The target was a transposase from Nocardioidaceae, and the sequence used may represent just one domain of the protein. The binding site ran along a helical stretch rich in leucine and valine, with charged and polar residues among them.

Target sequence: MAKALIGYMHSDLRTPHHLTAENARLRARVQELEQLVLNLKTENDSLLKAHAELLESSIQEMQPA

Starting design, a 93-residue minibinder: NPKKKKIKKLKKLIKILEKILQPIKTIKSEIKGLAKILDDLIDDEDDDDDDDDDKKEIKELKKKIKSIINIADDIIDELSKLLKDIKKELANQ

The binder laid two helices, joined by an acidic loop, against the site. Helix 1 met target L33, L36, L40, L47 and L54, while helix 2 met target V30, V37, N44, L48 and H51. Salt bridges linked binder E30 to target R29 and binder K64 to target E34.

All structures, and each change's effect on binding, were computed rather than measured. Each design was made from and compared with the best one so far, called the baseline.

## Design 1: D52K

D52K left predicted affinity about the same. Position 52 lay in the binder's loop, where neither aspartate nor lysine kept a lasting contact with the target, which probably explains why reversing the charge mattered so little. The change was not kept.

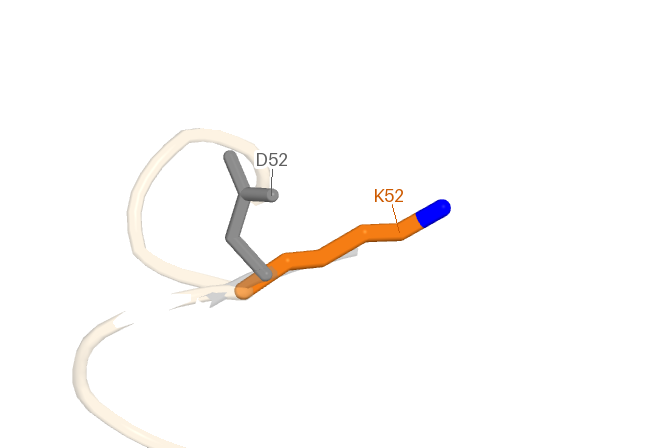
D52K, with the old binder laid onto the new pose and the old side chain in gray and the new in orange; target residues, blue in close-ups, are too distant to appear here. Only one of the repeated predictions is pictured each time, with dashes for its possible hydrogen bonds; the description keeps to bonds found in a majority of the models.

## Design 2: L82V

L82V was predicted to destabilize the complex and was dropped. The leucine, in binder helix 2, had rested against target L48 and H51. The variant could not be placed reliably, but valine is shorter and branches next to the backbone, so it may have failed to reach those residues.

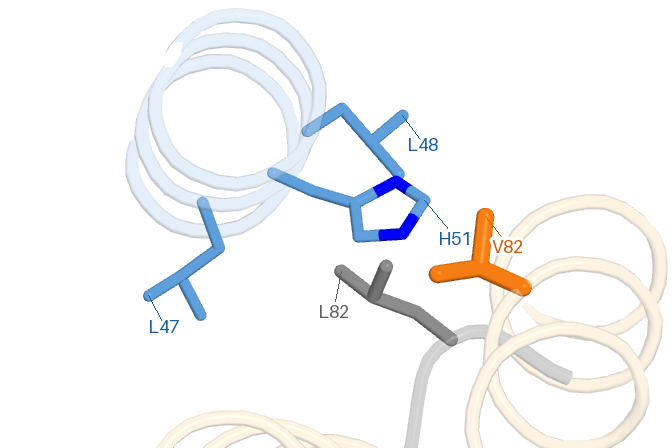
L82V beside target L47, L48 and H51.

## Design 3: I68E

With I68E, predicted affinity decreased sharply, and the baseline stood. Binder I68, midway along helix 2, had packed against target E34 and V37. No dependable pose emerged for the variant. A likely cause is that glutamate put a charge against the nonpolar valine and next to another acidic side chain.

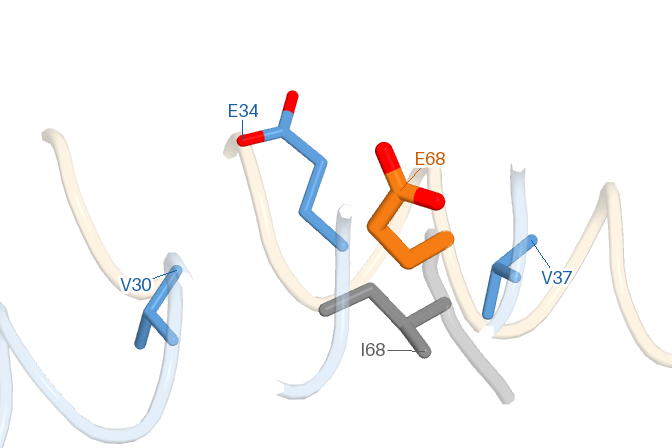
I68E with target V30, E34 and V37.

## Design 4: E30R and E78R

Together, E30R and E78R ranked worse, and neither was kept. In binder helix 1, E30 had paired with target R29 and touched L33. In helix 2, E78 had hydrogen-bonded to target N44 while lying close to the like charge of D45. Arginine at position 30 may have repelled target R29, but the new binding geometry was uncertain, and this design could not separate the two changes.

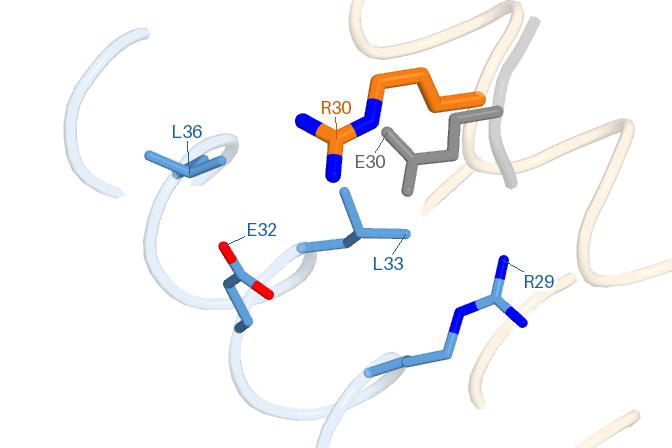
E30R among target R29, E32, L33 and L36.

## Design 5: I86M

I86M was computed to be roughly neutral and was not carried forward. Late in binder helix 2, methionine lay against target H51 as isoleucine had. Elsewhere, binder L13 gained contact with target A50, binder I58 reached target N23, and binder E78 no longer sat close to target D45. These shifts brought no clear predicted benefit.

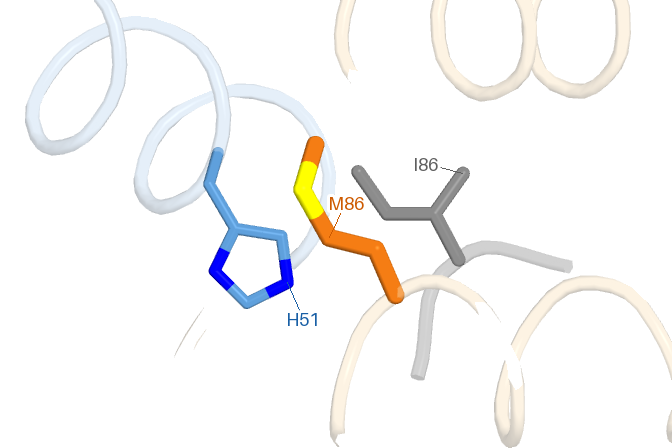
I86M next to target H51.

## Design 6: E57K

Predicted affinity decreased with E57K, so glutamate stayed. This residue of binder helix 2 had only grazed target N23 and R27, and the variant gave no trustworthy pose, so the contacts explained little. Because charges act over a distance, lysine may have turned an attraction to target R27 into a repulsion.

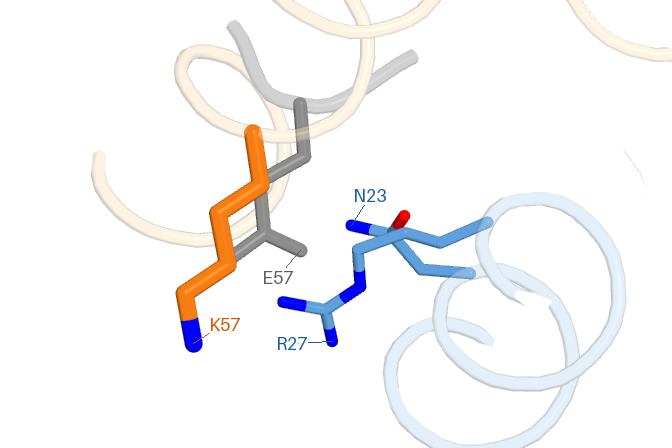
E57K near target N23 and R27.

## Design 7: E57I and L82I

The combination of E57I and L82I was computed to be unfavorable and was discarded. In binder helix 2, it removed the negative charge near target N23 and R27 and reshaped the side chain that had met target L48 and H51. The variant's placement was unresolved, and either change or both could have been responsible.

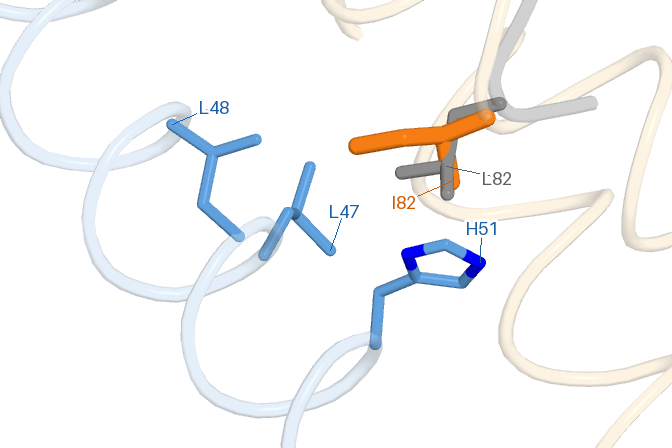
L82I with target L47, L48 and H51.

## Design 8: I75F

I75F was predicted to destabilize the complex strongly and was rejected. Binder I75, in helix 2, had nestled against target K41 and N44. Although the new contacts could not be established, a rigid aromatic ring was plausibly too bulky to let the helices lie close together.

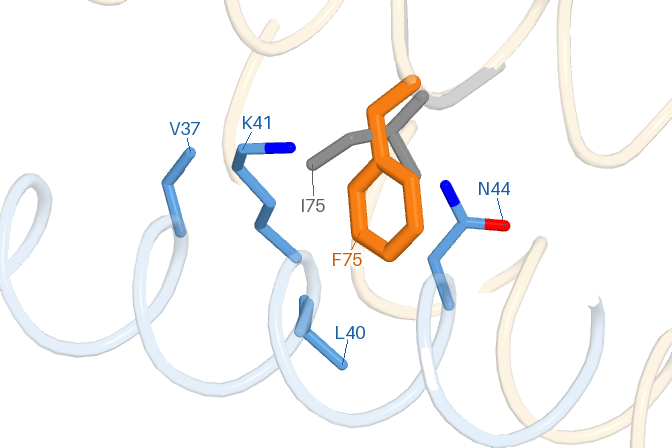
I75F, laid onto the earlier design's pose, with target V37, L40, K41 and N44.

## Design 9: L82F

L82F ranked worse, leaving the baseline in place. The leucine's packing against target L48 and H51 gave way to a poorly defined pose. Since both a smaller and a larger nonpolar residue had now lost ground at this binder position, shape appeared to matter beyond hydrophobicity alone.

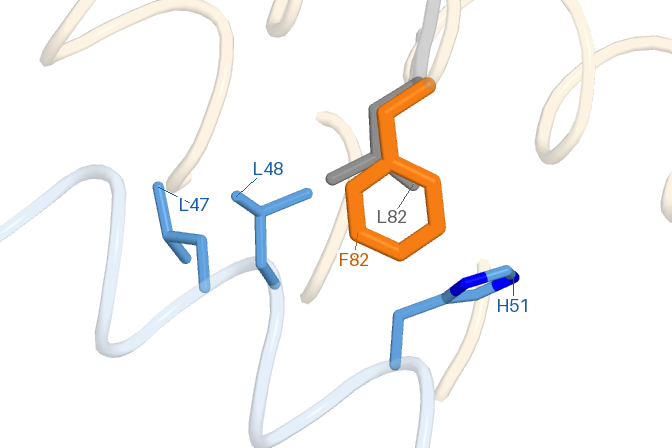
L82F, superimposed on the earlier design's pose, beside target L47, L48 and H51.

## Design 10: L13I

L13I made little difference to predicted affinity and was not adopted. In binder helix 1, leucine had touched target H51, and isoleucine touched both H51 and A50. This position seemed able to accommodate different branching without profiting from the added contact.

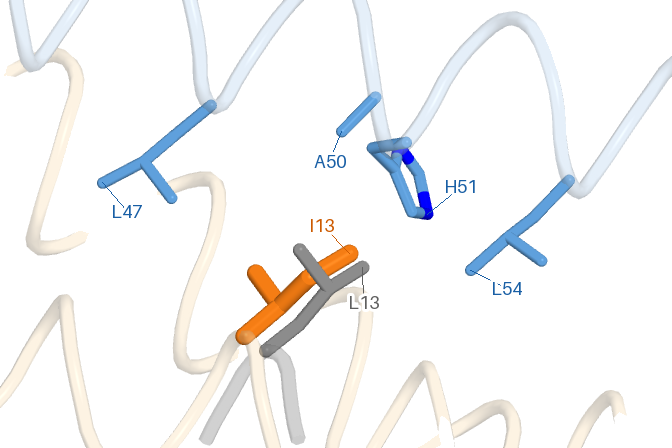
L13I among target L47, A50, H51 and L54.

## Design 11: E30F and L82I

Pairing E30F with L82I caused a large decrease in predicted affinity, and both were dropped. Phenylalanine in binder helix 1 could not maintain the salt bridge to target R29, while isoleucine in helix 2 may have fitted less well against target L48 and H51. No reliable pose was found, and each change's share of the loss remained unknown.

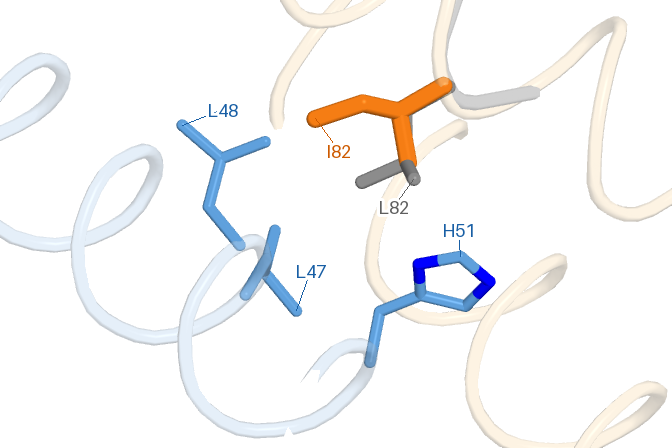
L82I, with the variant laid onto the earlier design's pose, near target L47, L48 and H51.

## Design 12: D54L

D54L was predicted to stabilize the complex, and this design became the baseline. The aspartate, early in binder helix 2, had made no persistent contact with the target, whereas leucine packed against target L19 and N23. Binder L38 also gained contact with target L26. The benefit probably came from extending the nonpolar interface toward the N-terminal end of the site.

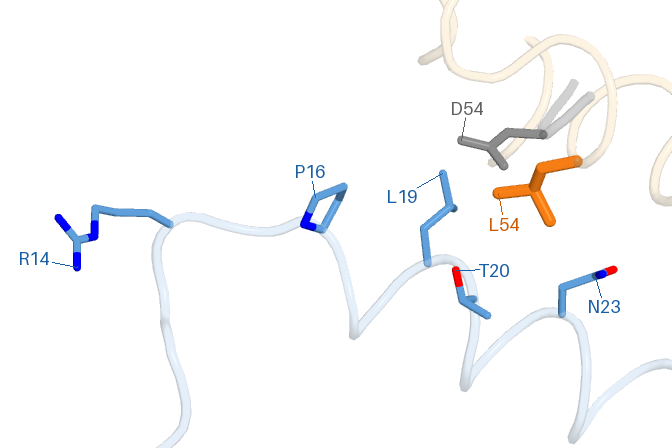
D54L with target R14, P16, L19, T20 and N23.

## Design 13: I24Y

I24Y was computed to be unfavorable against the new baseline and was set aside. In binder helix 1, tyrosine preserved the isoleucine's packing with target L40 and added a hydrogen bond to that residue's backbone. On helix 2, however, binder I75 lost contact with target N44, and binder E89 lost a hydrogen bond to target H51. Making room for the ring may have shifted the binder enough to outweigh the local gain.

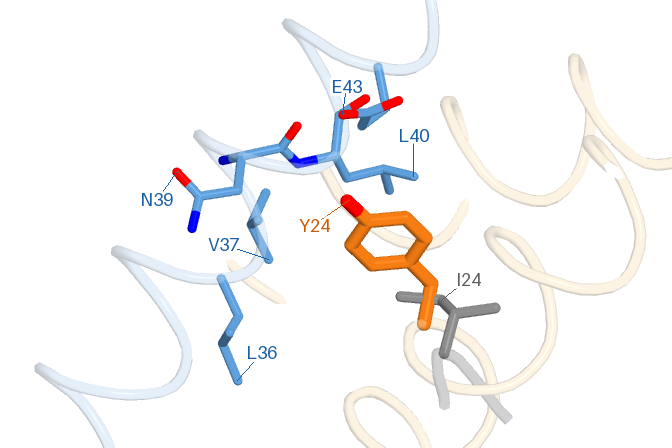
I24Y amid target L36, V37, N39, L40 and E43.

## Design 14: L13M

The L13M design ranked about level with the baseline, so leucine remained. Like isoleucine before it, methionine kept the contact with target H51 and added A50. Nonpolar side chains of about this size appeared interchangeable at this spot in binder helix 1.

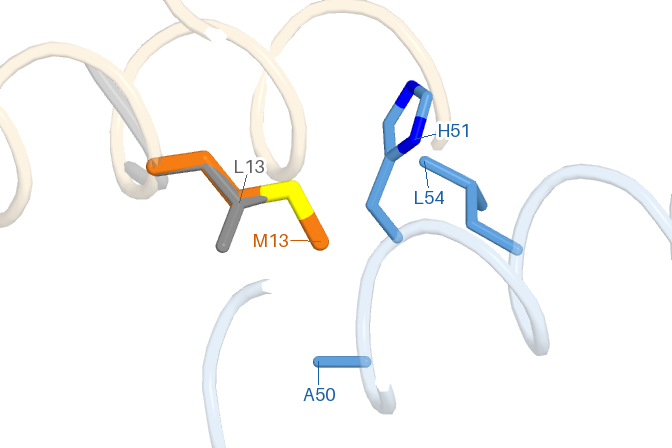
L13M, with the old binder laid onto the new pose, beside target A50, H51 and L54.

## Design 15: E30R

On its own, E30R ranked far worse and was rejected. Binder E30 had formed a salt bridge with target R29 and leaned on L33. The variant's position was uncertain, but replacing an attractive pair with neighboring positive charges was a likely cause. Design 4 had suffered less with the same change, though its different baseline prevented any conclusion about E78R.

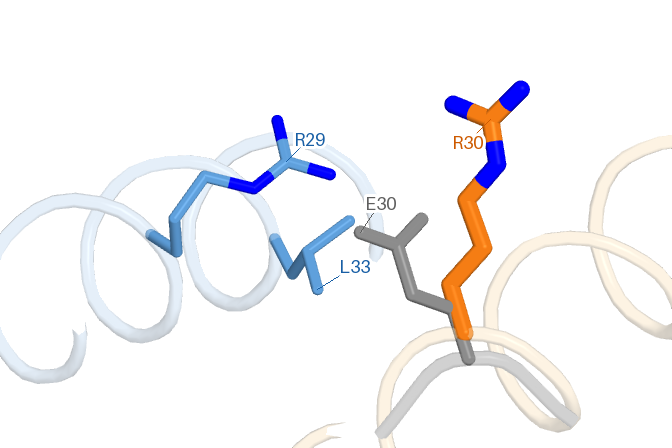
E30R facing target R29 and L33.

## Design 16: I68L

Predicted affinity increased with I68L, which joined D54L in the baseline. In binder helix 2, isoleucine had contacted target E34 and V37, while leucine retained only E34 in this model. Elsewhere, binder E57 gained a salt bridge to target R27 and binder L82 reached target L47, although binder I27 lost target L33.

The local contacts did not explain the gain. Leucine favors a helix more than isoleucine does, and it may have let the binder settle differently while, unlike glutamate, keeping the position nonpolar.

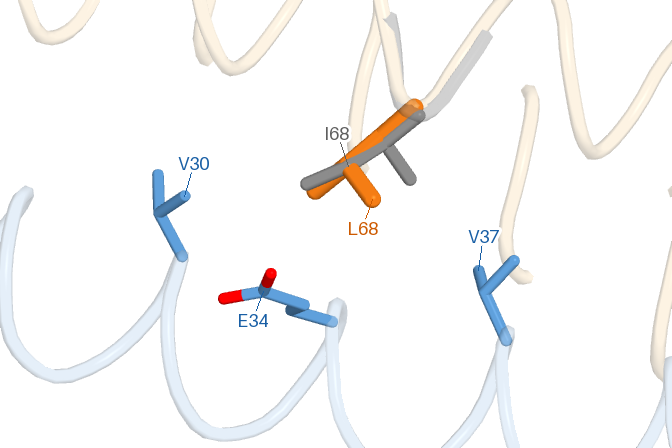
I68L alongside target V30, E34 and V37.

## Design 17: E57D

E57D was predicted neither to stabilize nor to destabilize the complex appreciably, and it was not kept. Binder E57 had by now both a hydrogen bond to target N23 and the salt bridge to R27, and the shorter aspartate held only the latter. Taken with E57K, this suggested that negative charge mattered more here than length.

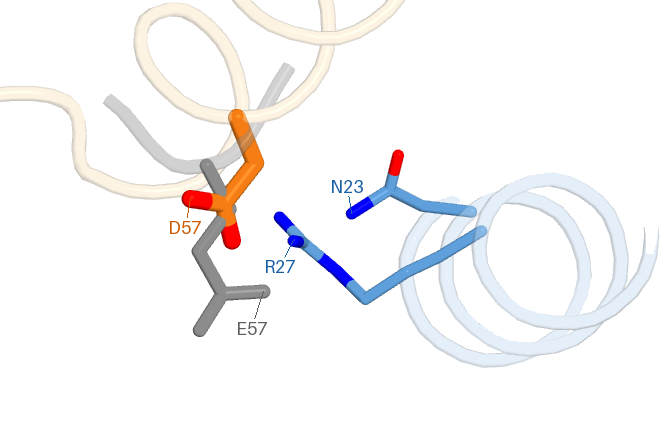
E57D with target N23 and R27.

## Design 18: L17N and I58F

L17N and I58F together were computed to be favorable, and both entered the baseline. Asparagine in binder helix 1 still touched target L47, and phenylalanine in helix 2 still touched target N23. Binder L13 gained target L47 and A50, binder I20 gained target L40, and binder E57 lost its hydrogen bond to target N23. Closer packing along helix 1 or the ring's broader surface may have helped, but neither change was tested alone.

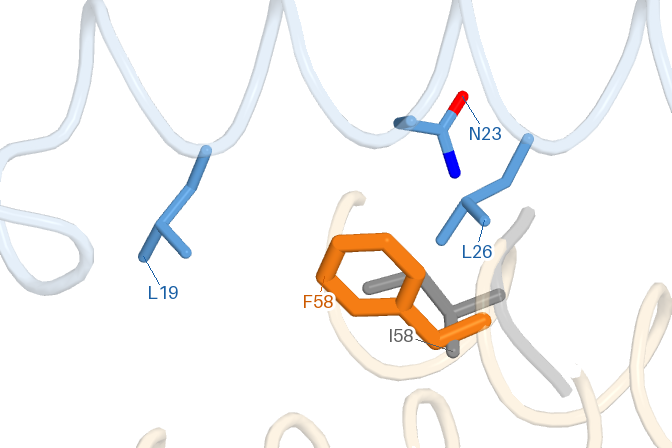
I58F near target L19, N23 and L26.

## Design 19: I31L

With I31L, predicted affinity was essentially unchanged, and the baseline stood. Both isomers packed from binder helix 1 against target L33, which suggested some tolerance of shape. The hydrogen bond between binder E57 and target N23 returned without evident benefit.

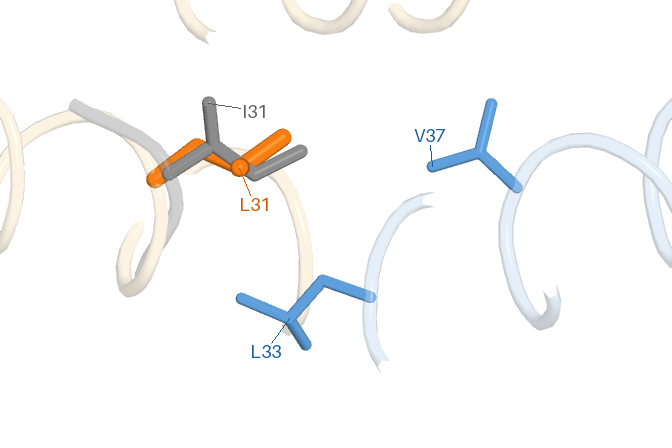
I31L beside target L33 and V37.

## The final design

The best design overall was design 18, carrying L17N, D54L, I58F and I68L. It ranked far better than the starting design, and its interface was predicted with confidence.

Final sequence: NPKKKKIKKLKKLIKINEKILQPIKTIKSEIKGLAKILDDLIDDEDDDDDDDDLKKEFKELKKKIKSLINIADDIIDELSKLLKDIKKELANQ

In this model, the interface stretched from a salt bridge between binder D44 and target R14 to a contact between binder K6 and target S58. Binder L68 touched target V37 as well as E34.

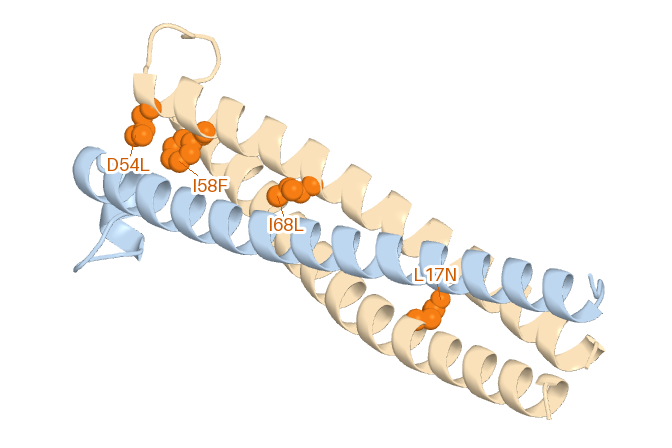
The whole final complex, with the target in pale blue, the binder in pale orange and the side chains that differ from the start as orange spheres.

## What this target wants from a binder

The predictions favored a long, mostly aliphatic face spread over two helices. On binder helix 1, L13, I16, I20, I24, I27 and I31 covered the target from L33 to H51. On helix 2, L61, I65, L68, I71, I75, L79 and L82 followed it from L26 to H51. Leucine was the preferred residue among those tried at binder positions 68 and 82, and a leucine at binder position 54 usefully extended the face to target L19 and N23. Binder positions 13, 31 and 86 tolerated similar nonpolar side chains, while N17 and F58 were supported only as a pair.

The models also favored acidic side chains opposite the target's arginines: glutamate at binder position 30 for target R29, and glutamate or aspartate at binder position 57 for target R27. They argued against positive charge at either position, glutamate at binder position 68, the smaller valine at 82, and the aromatic residues tried at 24, 75 and 82, where a close aliphatic fit appeared to matter more than added bulk.